# Reading a helical binder against a *Micromonospora* STAS domain protein

The most distinctive feature of this site is an arginine: a positive charge set beside a patch of mostly greasy side chains. A binder here has to satisfy both. The target is a STAS domain-containing protein from *Micromonospora*, and the binder is a 73-residue helical miniprotein. Every structure and every binding outcome below is computed; nothing has been measured.

Target sequence: MPVLATCAEIQDPQTIHHAVETMHFLAPLDEARALQAIAAVVPSNGPYASDSLAGDFLMPYLQRLLAEQRHLVLVDLVGVAAFRHLLDVFAAAGNGTALALAYSFADVFR

Starting binder: DDEDIEELMRLIFEVLLALLSGKKLNDESLEQFEFVVHAFRFVKRIANGPPDPDDEKKVEEYKEKLKKILKKQ

This is the structural model for those sequences.
Amino acid sequence: MPVLATCAEIQDPQTIHHAVETMHFLAPLDEARALQAIAAVVPSNGPYASDSLAGDFLMPYLQRLLAEQRHLVLVDLVGVAAFRHLLDVFAAAGNGTALALAYSFADVFR
Amino acid sequence: DDEDIEELMRLIFEVLLALLSGKKLNDESLEQFEFVVHAFRFVKRIANGPPDPDDEKKVEEYKEKLKKILKKQ
């Protein structure tokens, strides 16, 4: 159920993005574990989420999950937490898509 | 063939999860992580690019190294 009990702390934004890219590419093998891993590796603070490349990469992924994996991101407890973490981090960084999505699904995150 | 590529993809997935779940990334685990990224890029190239006669050999080489990394975890 939870796939990652702890995650190695990665500080370097390029290293974070390589992990994100790899998990995103492999996500069809196991969408739940991939989402958890991506959420775990993306830090709450720091420069990764502020880089437009990160947001431009991950917002389409989150939108695809909403379109194709709604149970995972809106119902499953672990998936909702991971999805919310990513939206919160990018919304805090000022990403407009993340802000709009967070607003649209505020009731789910209560 | 497709079964070998799928096995490689699953190995990449499991090794990456193992590396992210472990201790802090030290020099050895960072080197292993960079190898995982190379394996991912290789698979991406095969999926999107023209065939290369050396790909079957490279698939086996990547699989063997990833299996060794996974055993160390």
């Amino acid at each position: 159920m939870p796939v990652l009990a702890t995650c190695a702390e990665i500080q370097d934004p390029q290293t974070i993005h390589h992990a994100v890219e790899t998990m995103h590419f492999l996500a069809p093998l196991d969408e739940a574990r991939a989402l958890q891993a991506i959420a775990a590796v993306v830090p709450s603070n720091g420069p990764y989420a502020s880089d437009s490349l990160a947001g431009d990469f991950l917002m389409p992924y989150l939108q695809r999950l909403l379109a194709e994996q709604r149970h995972l991101v809106l119902v499953d407890l672990v998936g909702v937490a991971a999805f919310r973490h990513l939206l919160d981090v990018f919304a805090a960084a000022g990403n407009g898509t993340a802000l709009a999505l967070a607003y649209s699904f505020a009731d789910v995150f209560r | 063939d497709d079964e070998d590529i799928e096995e490689l993809m699953r190995l990449i997935f499991e090794v990456l999860l193992a590396l992210l779940s472990g201790k802090k990334l030290n020099d050895e685990s960072l080197e292993q992580f960079e190898f995982v990224v190379h394996a991912f890029r290789f698979v991406k190239r095969i999926a999107n690019g023209p065939p290369d006669p050396d790909d079957e050999k490279k698939v086996e080489e990547y699989k063997e190294k990833l299996k060794k990394i996974l055993k160390k975890q």

The arginine is the target's Arg33. In the starting model, binder Glu14 forms a salt bridge with it, while Phe13 beside it covers target Met23, Leu26, Leu29, Asp30, Arg33 and Ala34. These residues sit on the binder's helix 1. Across a short loop, helix 2 sends Phe33 to target Thr15, His18 and Ala19, and Phe40 to Glu21, Thr22 and Phe25. Each variant below is compared with the template, meaning the best design so far.

## Two phenylalanines, Phe33 and Phe13

The first variant is L25V + F33Y. Loop residue Leu25 packs against target Ile10, and Phe33 fills the space by Thr15, His18 and Ala19. Does L25V + F33Y help or hurt?

Prediction: It hurts, by a large margin, and the template stays. Neither new residue keeps a steady target contact, and Arg41 loses its hydrogen bond to His18. Lys44 gains a salt bridge with Glu21, which evidently doesn't compensate. Tyrosine's added hydroxyl may suit this greasy contact poorly, though the shortened Leu25 could equally be to blame.

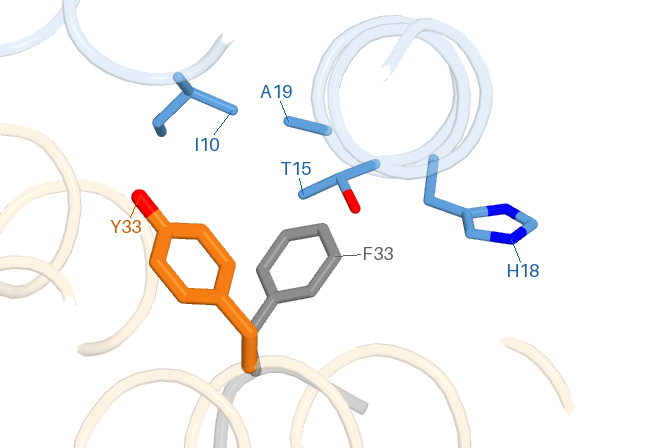
Binder F33Y near target Ile10, Thr15, His18 and Ala19, with the old side chain gray, the new one orange and the target blue. These views use one predicted model apiece and draw its polar contacts as dashes; a bond that most other predictions lack is treated as absent in the text.

Next comes F13W + K44W. Phe13 has the broad contact described above; Lys44, on helix 2, lies against target Phe25. If you can, please tell me: with the F13W + K44W variant, does the binder become less sticky toward the target?

Prediction: Yes, much less sticky, so the template is unchanged. The model finds no reliable placement for this variant, leaving no new contacts to read. Tryptophan's extra bulk may be hard to fit, but the pair can't be separated.

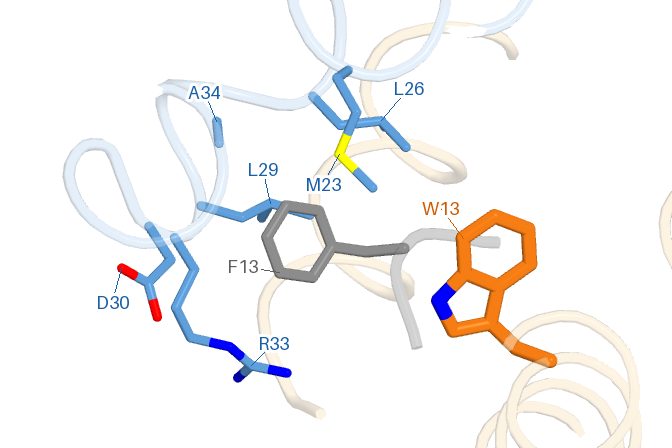
Binder F13W, laid onto the earlier design's pose, near target Met23, Leu26, Leu29, Asp30, Arg33 and Ala34.

The third variant is R10K + F33L. Arg10, on helix 1, packs against target Leu29, and Phe33 is back at its original contacts. Would R10K + F33L tighten or loosen the grip on the target?

Prediction: Neither, likely; the two designs come out about level, and the template is kept. Lys10 still packs on Leu29. Leu33 makes only slight contact with Ile10 and Thr15, so the contacts alone don't explain the even result. Leucine does at least remain greasy.

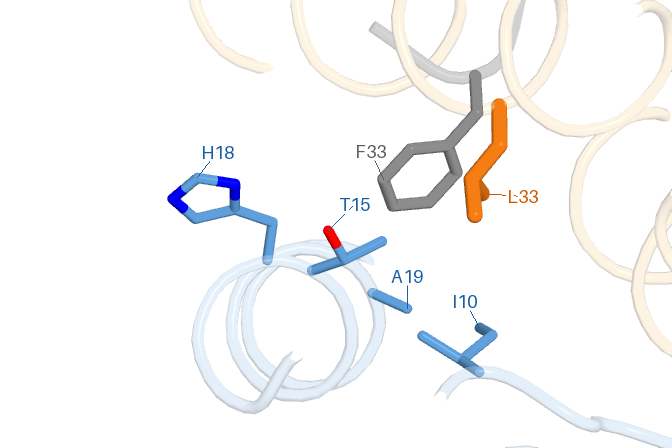
Binder F33L near target Ile10, Thr15, His18 and Ala19.

Then F13L + K44V, which trims Phe13 on helix 1 and replaces the Lys44 that rests on target Phe25. How would binding to the target shift if the binder took on F13L + K44V?

Prediction: It would probably weaken a great deal, and the template stands. No trustworthy pose emerges. Leucine is smaller than phenylalanine and lacks its ring, so it may cover less of the patch, while valine removes a charge. Either could matter.

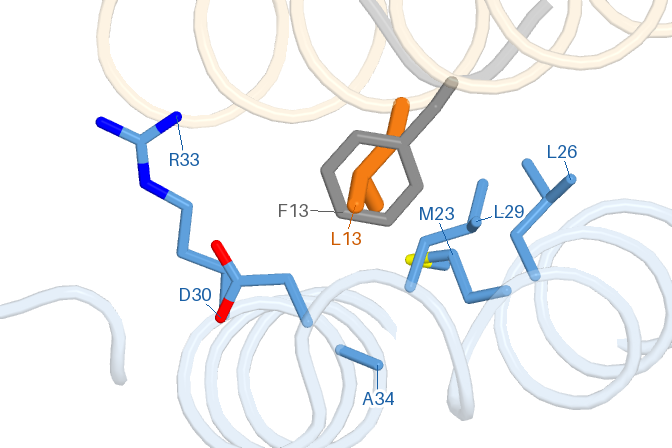
Binder F13L near target Met23, Leu26, Leu29, Asp30, Arg33 and Ala34.

## Around Arg33 and along helix 1

Now E14L + L17I + K24S. Glu14 holds the salt bridge with Arg33, Leu17 packs on Met23 and Arg33, and loop residue Lys24 has no steady target contact. Does E14L + L17I + K24S give this binder better affinity for the target than the template has?

Prediction: No, far poorer affinity, and the template remains. The variant's pose is too uncertain to interpret. Losing the negative charge opposite Arg33 is a plausible cause, but three substitutions arrived together.

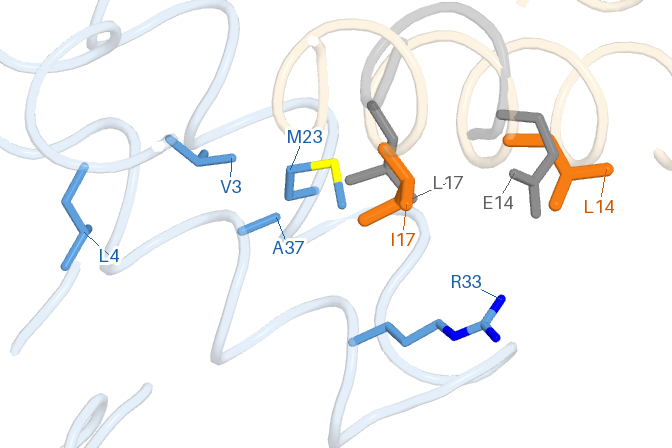
Binder E14L and L17I near target Val3, Leu4, Met23, Arg33 and Ala37.

The same salt bridge is at stake in E14Y + F33V, which also shrinks the phenylalanine beside Thr15, His18 and Ala19. Does E14Y + F33V help or hurt?

Prediction: It hurts badly, and the template carries on. Tyr14 only grazes Asp30 and Val33 only grazes Thr15. Val43 also loses its packing on Phe25, while Lys44 gains a salt bridge with Glu21. The lost charge pairing and the smaller side chain both fit the result; neither is isolated.

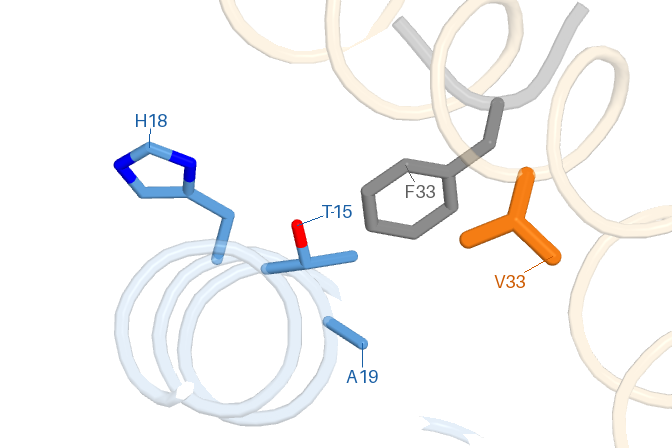
Binder F33V near target Thr15, His18 and Ala19.

R10N + L20V changes two more helix 1 positions. Arg10 packs on Leu29, and Leu20 shares a backbone-to-backbone hydrogen bond with target Ala8. If you can, please tell me: with the R10N + L20V variant, does the binder become less sticky toward the target?

Prediction: Yes, far less sticky, so the template doesn't change. The variant can't be placed with confidence. Asparagine is shorter than arginine and uncharged, which may cost the reach to Leu29, but L20V could contribute as much.

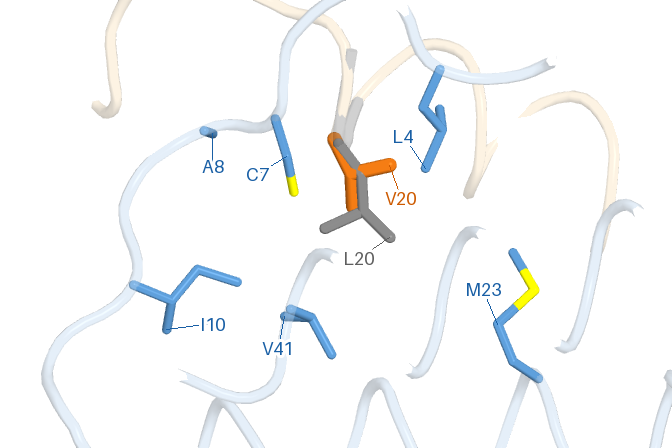
Binder L20V, laid onto the earlier design's pose, near target Leu4, Cys7, Ala8, Ile10, Met23 and Val41.

## The loop and the face toward Phe25

R10K + K23P + V36A spans both helices and the loop. Arg10 packs on Leu29, Lys23 in the loop has no steady contact, and Val36 on helix 2 lightly brushes Thr22. Would R10K + K23P + V36A tighten or loosen the grip on the target?

Prediction: Loosen it, considerably; the template holds. Lys10 keeps its Leu29 contact, and neither Pro23 nor Ala36 makes a steady one. Leu20 gains packing on Ala37 and Lys44 a salt bridge with Glu21, yet Val43 and Lys44 both come off Phe25. That lost greasy contact is the likeliest reason, whichever substitution caused it.

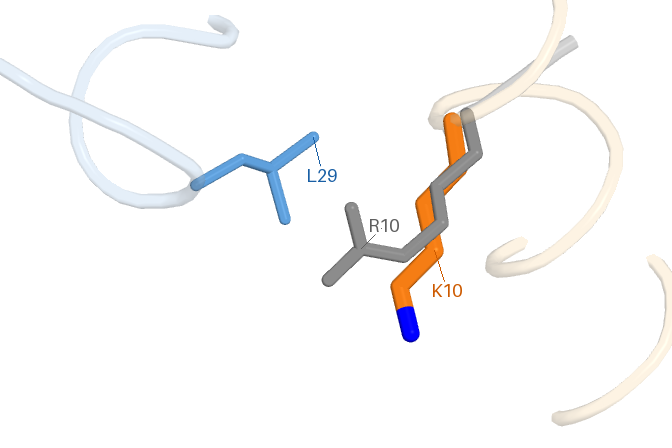
Binder R10K near target Leu29.

Next is L20R + F40Q. Leu20 has its backbone bond with Ala8, and Phe40 packs on Glu21, Thr22 and Phe25. How would binding to the target shift if the binder took on L20R + F40Q?

Prediction: It would likely weaken sharply, leaving the template in place. There is no dependable pose. Both substitutions put polar groups where greasy ones were, a plausible problem at either position.

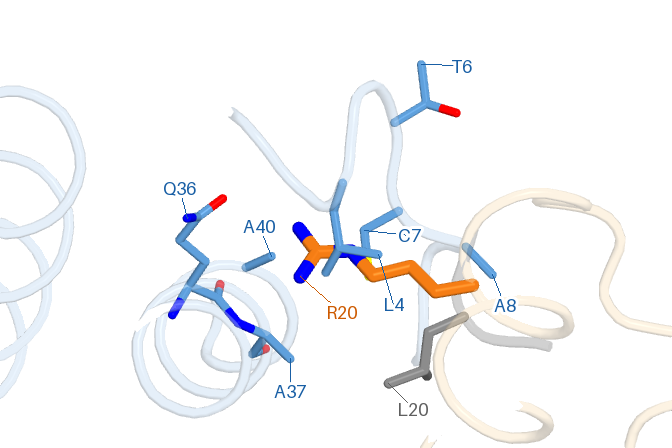
Binder L20R, laid onto the earlier design's pose, near target Leu4, Thr6, Cys7, Ala8, Gln36, Ala37 and Ala40.

K23P + F40Y returns to the loop lysine without steady contacts and to the phenylalanine by Phe25. Does K23P + F40Y give this binder better affinity for the target than the template has?

Prediction: Yes, better affinity, and this variant becomes the new template. Tyr40 keeps all three contacts, Glu21, Thr22 and Phe25, while Pro23 lightly touches Thr6, Ala8 and Glu9. Tyrosine keeps the aromatic ring and adds a polar group near polar neighbors, which may help; the proline may too.

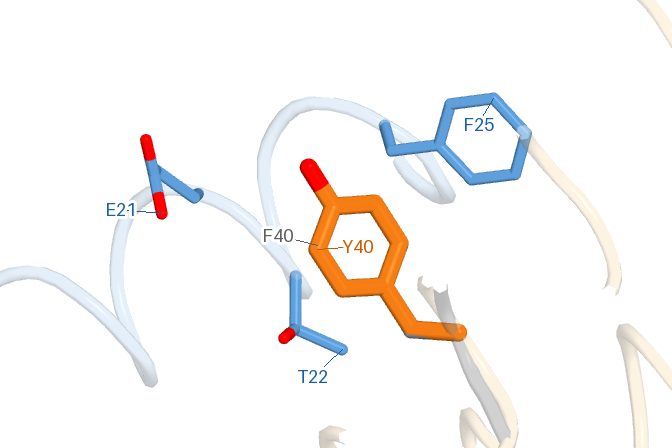
Binder F40Y near target Glu21, Thr22 and Phe25.

## The middle of helix 1

R10K + L16M is built on that new template. Arg10 packs on Leu29, and Leu16 on Thr22 and Met23. Does R10K + L16M help or hurt?

Prediction: It helps, and the template now carries both substitutions. Lys10 and Met16 hold the same contacts as the residues they replace, and Phe13 gains packing on Leu29. Methionine is greasy and flexible, so it may settle well here, but the credit is shared.

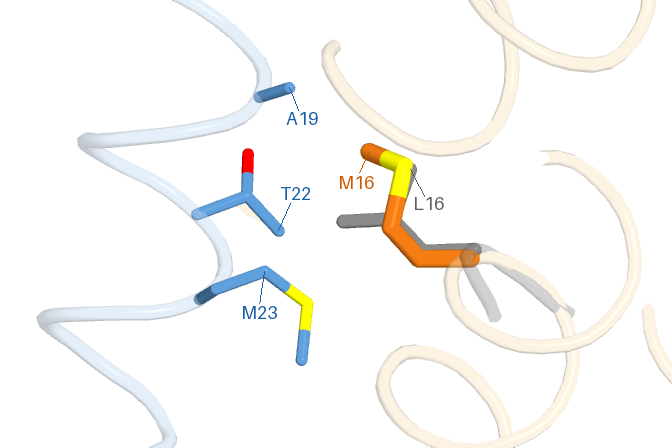
Binder L16M near target Ala19, Thr22 and Met23.

I12T + L19M follows. Ile12 packs on Leu26, while Leu19 has no steady target contact. If you can, please tell me: with the I12T + L19M variant, does the binder become less sticky toward the target?

Prediction: No, about equally sticky, and the template is retained. Thr12 still packs on Leu26. Met16 gains Ala19 while Leu17 loses Met23, a trade that may roughly balance.

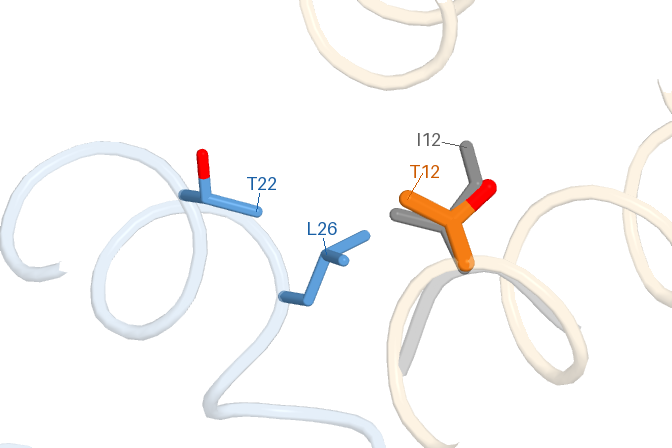
Binder I12T near target Thr22 and Leu26.

## From the loop to the end of helix 2

In the current template, loop residue Lys24 packs on target Glu9 and forms a salt bridge with it, and Lys44 packs on Phe25. The variant is K24R + K44M. Would K24R + K44M tighten or loosen the grip on the target?

Prediction: Loosen it, by a wide margin; the template survives. Yet Arg24 keeps the salt bridge and Met44 still packs on Phe25, so the contacts don't explain the size of the drop. Losing the positive charge at position 44, not far from Glu21, is one possibility.

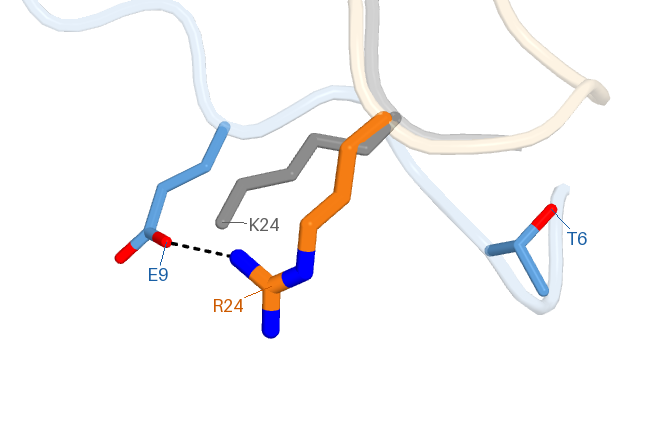
Binder K24R near target Thr6 and Glu9.

L20W + Y40S alters both helices. Leu20 brushes Leu4, Thr6, Cys7, Ile10, Ala37 and Val41; Tyr40 packs on Glu21, Thr22 and Phe25. How would binding to the target shift if the binder took on L20W + Y40S?

Prediction: It would probably weaken greatly, so the template persists. Trp20 packs on Ile10, Ala19 and Val41, but Ser40 reaches only Thr22, by packing and a hydrogen bond. Lys24 also stops packing on Glu9. Serine's small size may cost the Phe25 contact, and Trp20's added packing doesn't rescue the design.

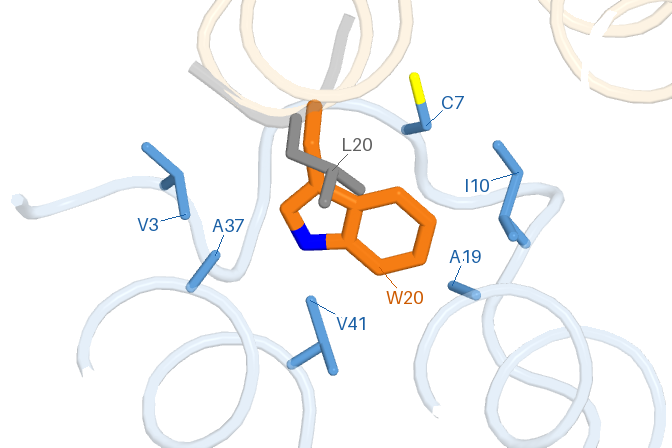
Binder L20W near target Val3, Cys7, Ile10, Ala19, Ala37 and Val41.

K10N + I12R + V37A touches three contact positions: Lys10 on Leu29, Ile12 on Leu26, and Val37 on His18. Does K10N + I12R + V37A give this binder better affinity for the target than the template has?

Prediction: No, much poorer affinity, and the template is untouched. The modelled pose is unreliable. A charged arginine facing Leu26 is a plausible fault, though the two shortened side chains may share it.

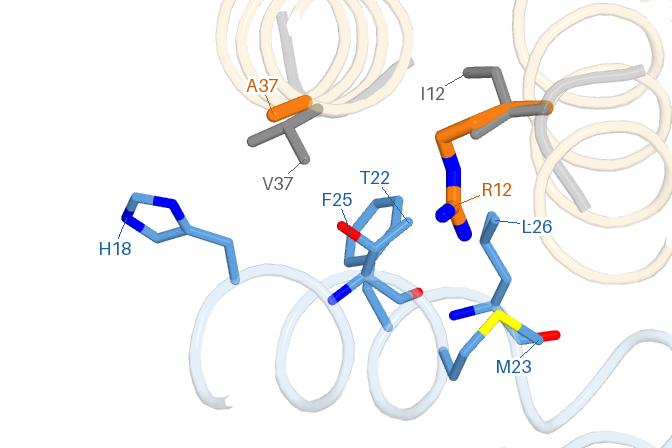
Binder I12R and V37A, laid onto the earlier design's pose, near target His18, Thr22, Met23, Phe25 and Leu26.

G22K + A47V + P51L combines the loop with helix 2 and beyond. Gly22 makes a backbone hydrogen bond to Thr6; Ala47 and Pro51 have no steady target contact. Does G22K + A47V + P51L help or hurt?

Prediction: It helps, and all three substitutions enter the template. Val47 now packs on Phe25, Lys22 lightly touches Ala5, Thr6 and Cys7, and Leu51 still has no steady contact. Valine's larger greasy side chain is a likely contributor, but no variant isolates it.

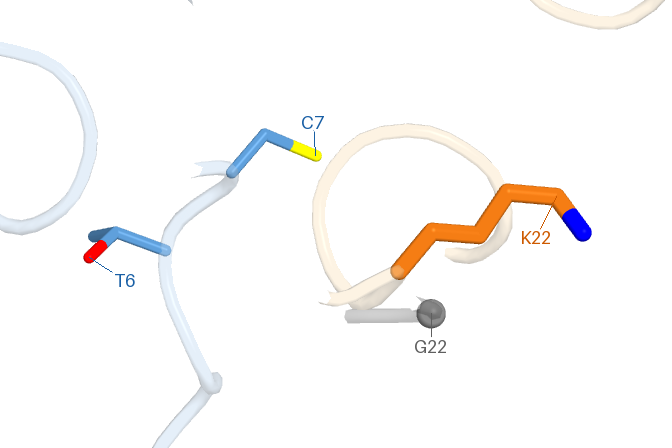
Binder G22K near target Thr6 and Cys7.

## The overall best, and what this target wants

The last variant is the best overall, predicted to bind far better than the start. It carries R10K, L16M, G22K, K23P, F40Y, A47V and P51L.

Final binder: DDEDIEELMKLIFEVMLALLSKPKLNDESLEQFEFVVHAYRFVKRIVNGPLDPDDEKKVEEYKEKLKKILKKQ

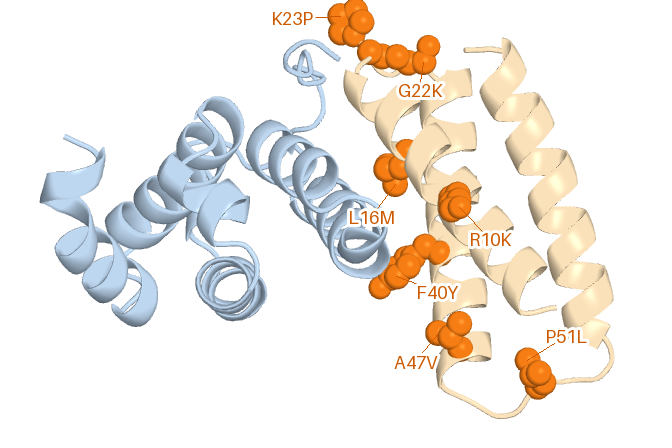
The whole final complex, with the target pale blue, the binder pale orange and the side chains that differ from the start as orange spheres.

On helix 1, the predictions favor a phenylalanine at 13 for the patch from Met23 to Ala34, and a glutamate at 14 to pair with Arg33. Every variant that changed either fell far behind, always with other substitutions present. Position 10 accepts lysine against Leu29, whereas asparagine appeared only in poor variants. Position 12 tolerates threonine beside Leu26; arginine there is a risk. Methionine suits 16, and leucine is the safer choice at 17 and 20.

On helix 2, position 40 wants an aromatic ring for Phe25, with tyrosine in the best design; glutamine and serine came with large predicted losses. Position 33 calls for a greasy side chain of some size: phenylalanine or leucine, rather than valine or tyrosine. Lysine looks worth keeping at 44, since tryptophan, valine and methionine all accompanied steep drops, and valine at 47 adds contact with Phe25. In the loop, proline at 23 is compatible with good predicted binding.

What to avoid, then, is losing the charge that faces Arg33, placing polar groups against the greasy patch, or thinning the cover over Phe25. Because every variant combined substitutions, these remain leanings about single positions, not proofs.